Scientist: The target is a SchA/CurD-like domain-containing protein: MIQRYAVTFRVRPGTEEAVAELLATYDSPNLRVDDDTRLVSTSVFMHGTTIVRMLEIEGDLIKVMRHLSQEPTIQHVETELHKYLVEEDKRDMSDPEGARKFFAKAMMRTVVTRWSPDDVRVAAANGAAQ

The starting binder is a nanobody: EVQLVESGGGLVQPGGSLTLSCAASGFTFRYQIMAWYRQAPGKKRELVAGIRSSGDTKYMDSVKGRFTISRDNAKNSVYLQMNSLRAEDTAVYYCARLRASGDIAYARVASWGQGTLVTVSS

This is the structural model for those sequences.
């Protein structure tokens, strides 16, 4: 079953285009964690200085987060992104728990997910009929 | 400032070989998807080959087995080795930096080079 999560954070005024470029151009890491867990997709949205990153996963979110934290591409992007964050959204880079604390703070509450009955991803993933 | 500078184009006979090079600057090359596109007269620009940061490659069917894309992260460069060239390979070839995509064939282009002309003629 596909699960959706979203995080939100803010960047300093005047850095919006640099942030959009950074987030849009790095190559995707390996998206499969194991036979049961994978990152299905990630999307990034921007309104003003506010960023929302959505993730779609199958399996265990904690496994996905651990896998991503070990990817050199993700480490690079997070290091560059940190330079643009507003102070209250910066993580303590010297804290080994900094990424987890950032994620916990940035996590958005899921209010609802609605599925189209005609979506082939939903049909294939769940074995469900139309 | 992002720059992609192609070189290596020229006139070559059918069955011949040519190597295109693209020198990149202004971004962190090793984490980007790079690609070669081409545009023949009167046609749309089309993907030829792409290479992910991992080194994984994708080729359009018409060039599989004849063209090889490669990258050198130390030199911030991407290459296209073209063998067994045919008249239909005549085009302007463009180096490109791609936006992230699950499938290179559907990726949007973030940056283009100026292009280098390859002419395959007797």
């Amino acid at each position: 079953m596909i699960q959706r999560y979203a995080v939100t954070f803010r960047v300093r005024p005047g850095t919006e285009e640099a942030v959009a470029e950074l987030l849009a151009t790095y190559d995707s890491p390996n998206l499969r964690v194991d036979d049961d867990t994978r990152l299905v997709s990630t999307s990034v949205f921007m309104h003003g200085t506010t960023i929302v990153r959505m993730l779609e996963i199958e399996g265990d979110l904690i496994k996905v987060m651990r896998h991503l934290s070990q990817e050199p591409t993700i480490q690079h992007v997070e290091t560059e992104l940190h330079k643009y964050l507003v102070e209250e959204d910066k993580r303590d880079m010297s804290d080994p728990e900094g990424a987890r604390k950032f994620f916990a703070k940035a996590m958005m509450r899921t209010v609802v997910t609605r599925w189209s009955p005609d979506d082939v991803r939903v049909a294939a993933a769940n074995g469900a009929a139309q | 400032e992002v720059q992609l500078v192609e070189s290596g184009g020229g006139l070559v006979q059918p069955g011949g070989s040519l190597t295109l090079s693209c020198a990149a600057s202004g971004f962190t090359f090793r984490y980007q998807i790079m690609a070669w596109y081409r545009q023949a007269p009167g046609k749309k620009r089309e993907l030829v080959a792409g290479i992910r940061s991992s080194g994984d490659t994708k080729y359009m069917d018409s060039v599989k087995g004849r063209f090889t894309i490669s990258r050198d992260n130390a030199k911030n460069s991407v290459y296209l080795q073209m063998n067994s060239l045919r008249a239909e390979d005549t085009a302007v070839y463009y180096c490109a930096r791609l936006r992230a995509s699950g499938d290179i064939a559907y990726a949007r282009v973030a940056s283009w080079g100026q292009g280098t002309l390859v002419t395959v003629s007797s």

Where do they meet?

Colleague: The site spans the target's helical Glu21, Leu22, Ala24, Thr25, Pro72, Thr73 and His76, and its loop residues Tyr26, Asp27 and Ser28. All three binder CDRs reach it, and numbering is sequential along each chain. Every structure and outcome here is computed, with no experimental confirmation. Each candidate is compared with the template, the best design so far.

Scientist: In CDR1, Thr28 rests against target His76. What does T28V do?

Colleague: It is predicted to leave binding about the same. Valine, similar in size, keeps that contact, so the hydroxyl seems dispensable. The template stays.

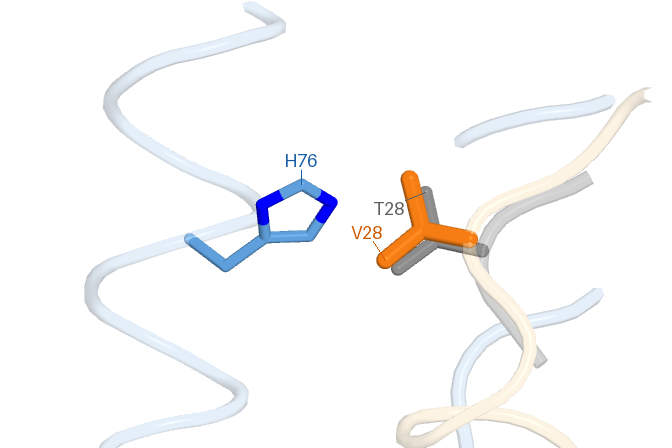
T28V beside target His76, with the old side chain gray, the new one orange and target residues blue. Each close-up shows one of several predicted models, with close polar atoms joined by dashes; the text follows the consensus of the predictions, so the two can differ.

Scientist: And R52L in CDR2, where arginine packs against target Asp27 and forms a salt bridge?

Colleague: That is expected to hurt. No reliable pose emerges, but leucine cannot pair with a carboxylate, which probably explains the loss.

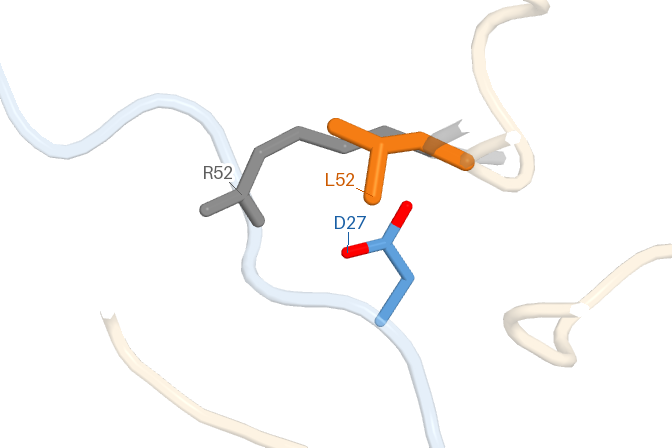
R52L with target Asp27.

Scientist: Binder Ser53 hydrogen-bonds to target Asp27 through both backbone and side chain. What about S53D?

Colleague: It is predicted to destabilize the complex greatly. The pose is uncertain, though repulsion between neighboring carboxylates is a likely cause.

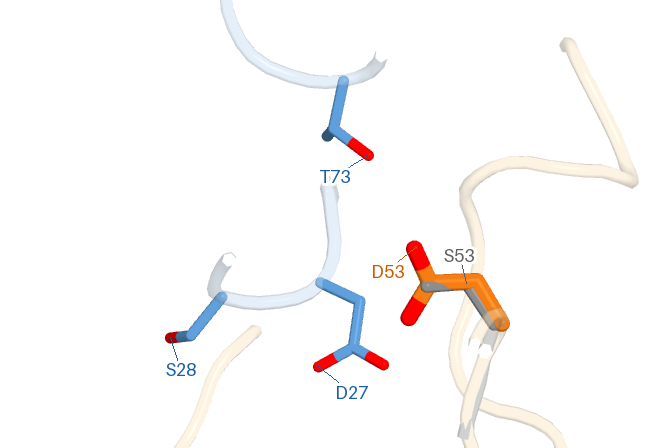
S53D laid onto the template's pose, with target Asp27, Ser28 and Thr73.

Scientist: In CDR1, Gln32 touches and hydrogen-bonds to target Thr25. How does Q32Y fare?

Colleague: It is predicted to boost binding greatly and becomes the template. Tyrosine lies against target Thr25 and Tyr26 and hydrogen-bonds to His76, while binder Arg97 gains packing on Thr25. The ring and hydroxyl apparently bridge the site's two helices.

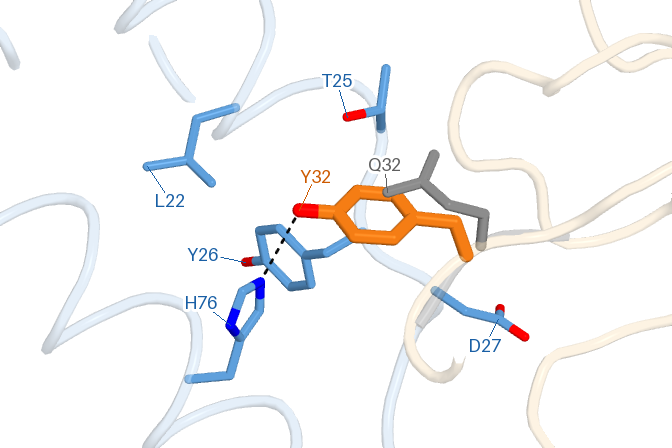
Q32Y among target Thr25, Tyr26 and His76.

Scientist: Suppose S53N comes with R97Q. Ser53 bonds to target Asp27, and Arg97 in CDR3 forms a salt bridge with target Glu21.

Colleague: The pair is expected to hurt badly, and no dependable pose results. Losing the salt bridge may matter, but neither substitution is isolated.

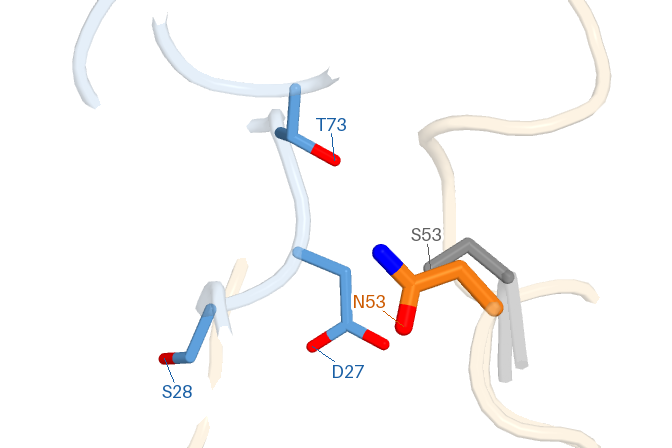
S53N with target Asp27, Ser28 and Thr73.

Scientist: What of F29V in CDR1? Phe29 makes no consistent target contact.

Colleague: It is predicted to stabilize the complex and is carried forward. Valine makes no consistent contact either, and binder Thr28 loses its packing on target His76. The contacts don't explain the gain.

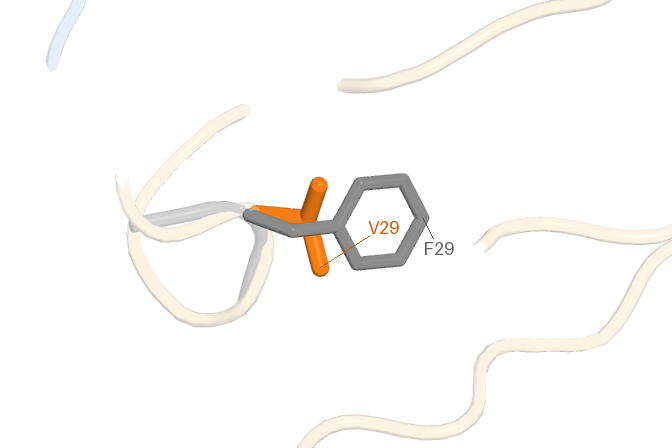
F29V, with no target residue close enough to draw.

Scientist: Binder Tyr32 now packs against target Thr25, Tyr26 and His76, hydrogen-bonding to the last. What happens with Y32Q?

Colleague: The reversal is predicted to diminish binding sharply. Glutamine touches only Thr25. It and binder Arg97 both hydrogen-bond there, which apparently cannot replace the ring's wider reach.

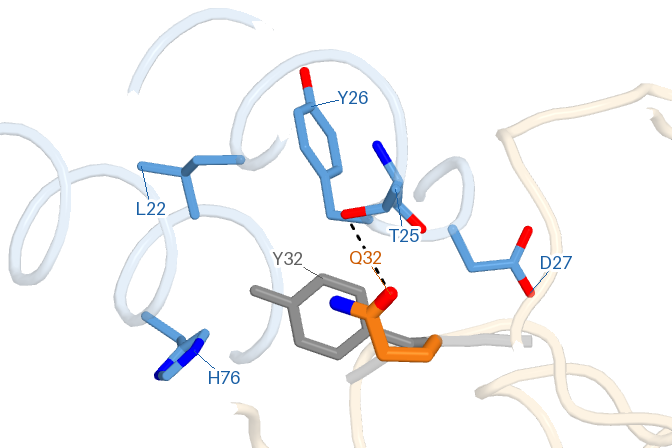
Y32Q among target Thr25, Tyr26 and His76.

Scientist: And Y31L? This CDR1 tyrosine covers target Pro72, Thr73 and His76, and its backbone bonds to that of target Asp27.

Colleague: It is expected to hurt considerably. Leucine keeps those contacts, but binder Tyr32 loses target His76 and binder Arg97 leaves target Thr25. Binder Arg99 gains a salt bridge to target Glu21, seemingly too little compensation. The Tyr31 ring may hold its neighbors in position.

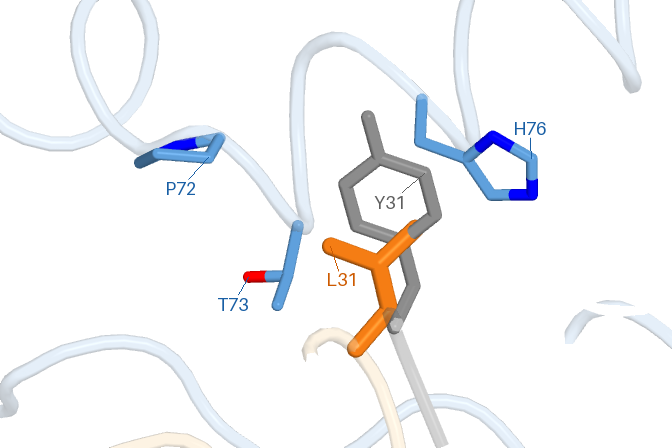
Y31L against target Pro72, Thr73 and His76.

Scientist: What about R30Q with Y32Q? In CDR1, Arg30 has no lasting target contact, while Tyr32 spans target Thr25, Tyr26 and His76.

Colleague: This candidate is predicted to destabilize the complex strongly. Gln30 stays uninvolved, and Gln32 and binder Arg97 again bond to Thr25. Y32Q alone causes a large loss, so it could account for this one.

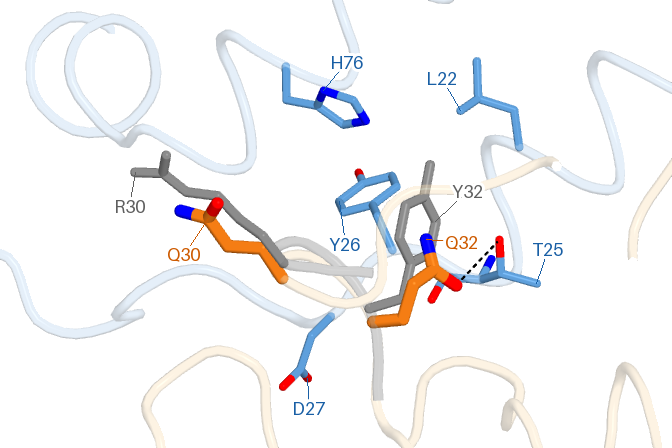
Y32Q and R30Q, with target Thr25, Tyr26 and His76.

Scientist: How about Y32L, replacing that same tyrosine with an aliphatic side chain?

Colleague: Binding is predicted to diminish steeply. Leucine retains target Thr25 and Tyr26 but misses His76. Binder Tyr31 also loses target Pro72, and binder Arg97 loses Thr25. Hydrophobicity alone seems insufficient here.

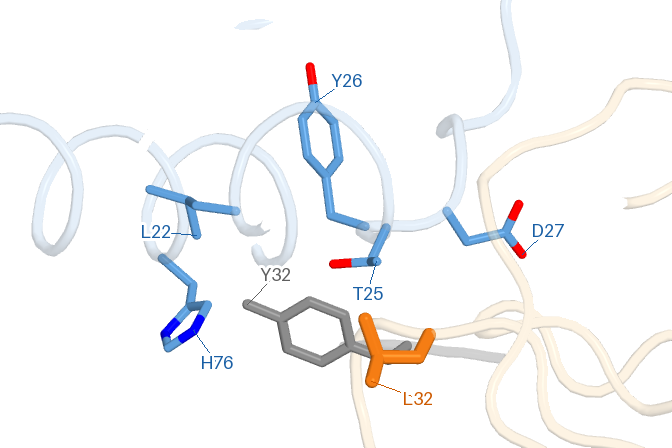
Y32L among target Thr25, Tyr26 and His76.

Scientist: Take Y31P with S54R. Tyr31 lies on target Pro72, Thr73 and His76, while Ser54 in CDR2 only grazes target Asp27.

Colleague: Together they are expected to hurt severely. Proline keeps the backbone bond to Asp27 but packs only against His76, and Arg54 reaches target Asn30. Binder Tyr32, Arg97 and Arg99 change contacts as with Y31L, which points toward the missing ring without clearing S54R.

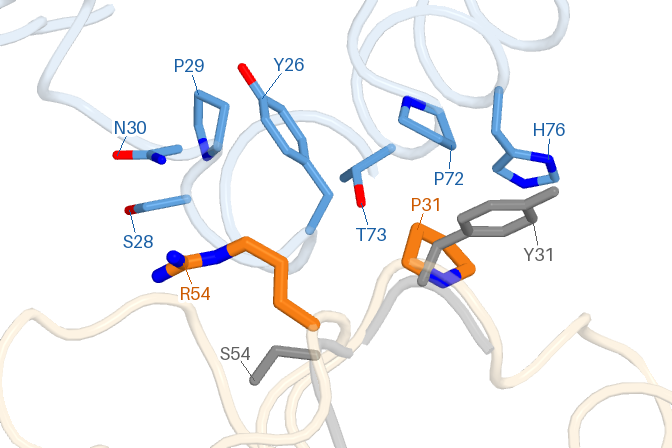
Y31P and S54R, with target Asn30, Pro72, Thr73 and His76.

Scientist: What does S53M do, given the serine's backbone and hydroxyl bonds to target Asp27?

Colleague: Predicted binding is essentially unchanged, so the template keeps serine. Methionine loses the side-chain bond, retains the backbone bond and packing, and reaches target Thr73. The hydroxyl may matter little, or the added packing may offset its loss.

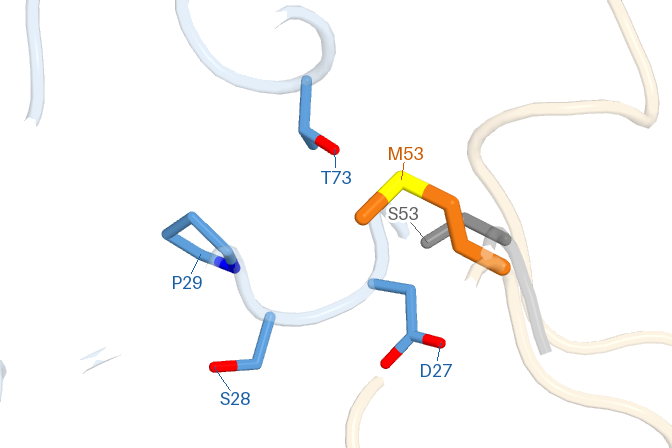
S53M with target Asp27 and Thr73.

Scientist: And Y32W, changing the ring that meets target Thr25, Tyr26 and His76?

Colleague: It is predicted to destabilize the complex substantially, with no trustworthy pose. Tryptophan is bulkier and lacks the hydroxyl, and either difference could be responsible.

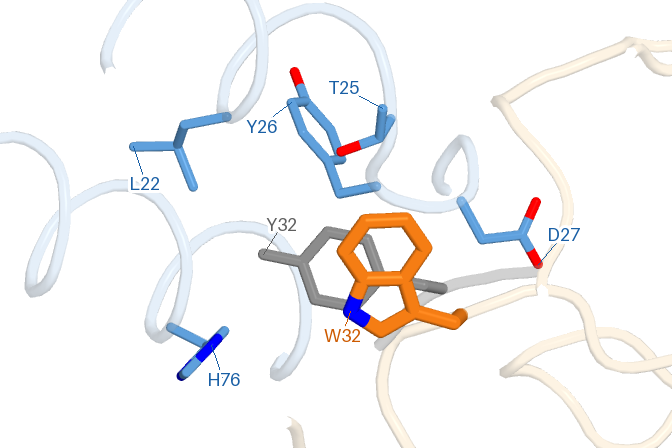
Y32W among target Thr25, Tyr26 and His76.

Scientist: Consider I33S with R97Y. Ile33 in CDR1 touches target Asp27, and Arg97 pairs with target Glu21 while leaning on Thr25.

Colleague: They are expected to hurt greatly, and the binder cannot be placed with confidence. Lost packing and lost charge pairing are both plausible causes, but they cannot be separated.

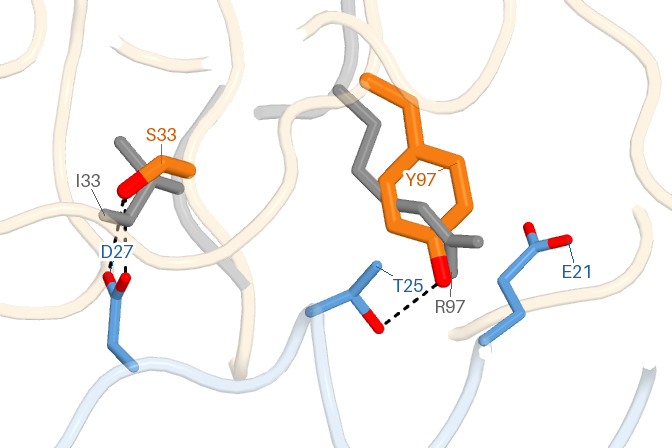
R97Y and I33S, with target Glu21, Thr25 and Asp27.

Scientist: What about T28P with G102P? Thr28 now only brushes target His76, and Gly102 in CDR3 has no regular target contact.

Colleague: The pair is expected to help, and both enter the template. Pro28 packs against His76, while Pro102 makes no regular contact. Prolines may stiffen the loops in a suitable shape, though neither substitution can take the credit alone.

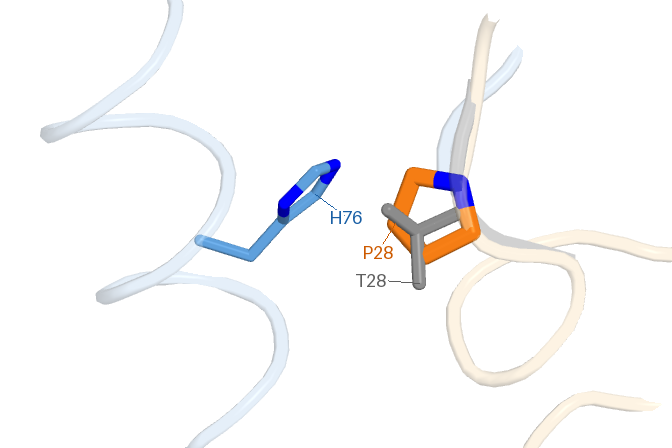
T28P beside target His76.

Scientist: How does Y32R fare, where the tyrosine still meets target Thr25, Tyr26 and His76?

Colleague: It is predicted to diminish binding greatly. Arginine packs against and hydrogen-bonds to Thr25 and Tyr26 but gives up His76. Those bonds apparently cannot replace a rigid link between the helices.

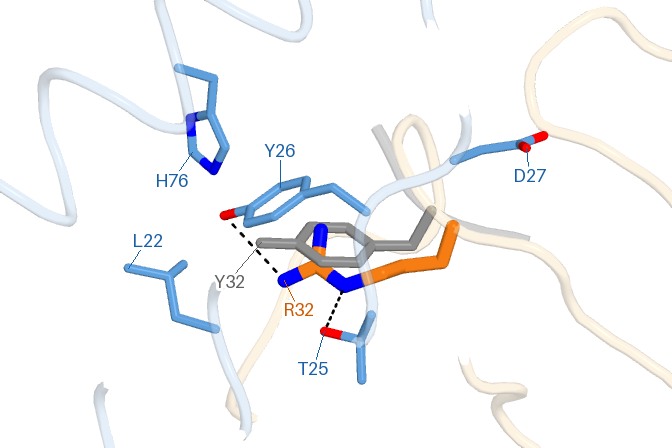
Y32R among target Thr25, Tyr26 and His76.

Scientist: And Y32Q with A100T? Tyr32 has those same partners, and Ala100 in CDR3 bonds backbone to backbone with target Ala24.

Colleague: This candidate is expected to hurt badly. Thr100 keeps the backbone bond, whereas Gln32 merely touches target Thr25, to which binder Arg97 gains a hydrogen bond. Losing the tyrosine is probably explanation enough.

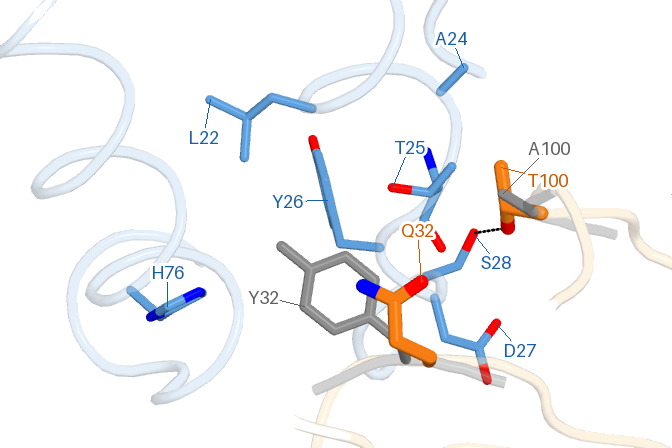
Y32Q and A100T, with target Ala24, Thr25, Tyr26 and His76.

Scientist: Which design is best overall?

Colleague: The one carrying T28P, F29V, Q32Y and G102P: EVQLVESGGGLVQPGGSLTLSCAASGFPVRYYIMAWYRQAPGKKRELVAGIRSSGDTKYMDSVKGRFTISRDNAKNSVYLQMNSLRAEDTAVYYCARLRASPDIAYARVASWGQGTLVTVSS

Its interface is confidently modelled, and it is predicted to bind far better than the starting design.

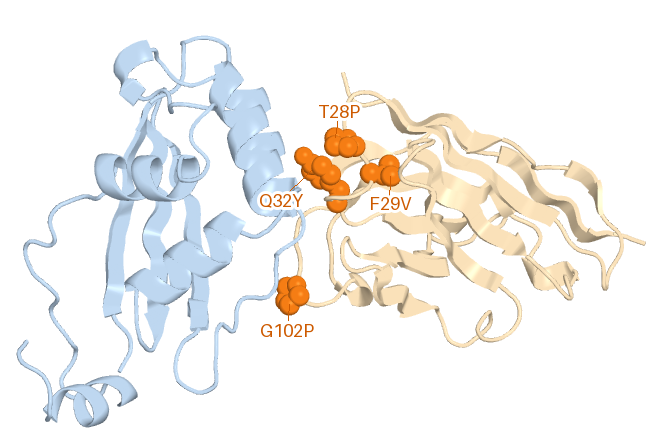
The final complex, with the target pale blue, the binder pale orange and the substituted side chains as orange spheres.

Scientist: So what does this target want from a binder?

Colleague: The predictions favor adjacent tyrosines in CDR1. Tyr32 links target Thr25 and Tyr26 to His76, and Tyr31 covers target Pro72, Thr73 and His76. Around target Asp27, they favor positively charged Arg52, with packing from binder Ile33 and backbone bonds from positions 31 and 53, the latter accepting serine or methionine.

The best design also keeps binder Arg97 paired with target Glu21 and the Ala100 backbone bonded to target Ala24, although these positions, like 33, change only in double substitutions. Valine at binder position 29 and the proline pair at 28 and 102 are favored for less certain reasons.

The predictions argue against an acid at binder position 53, leucine at 52, a nonaromatic residue such as leucine at 31, and glutamine, leucine, tryptophan or arginine at 32.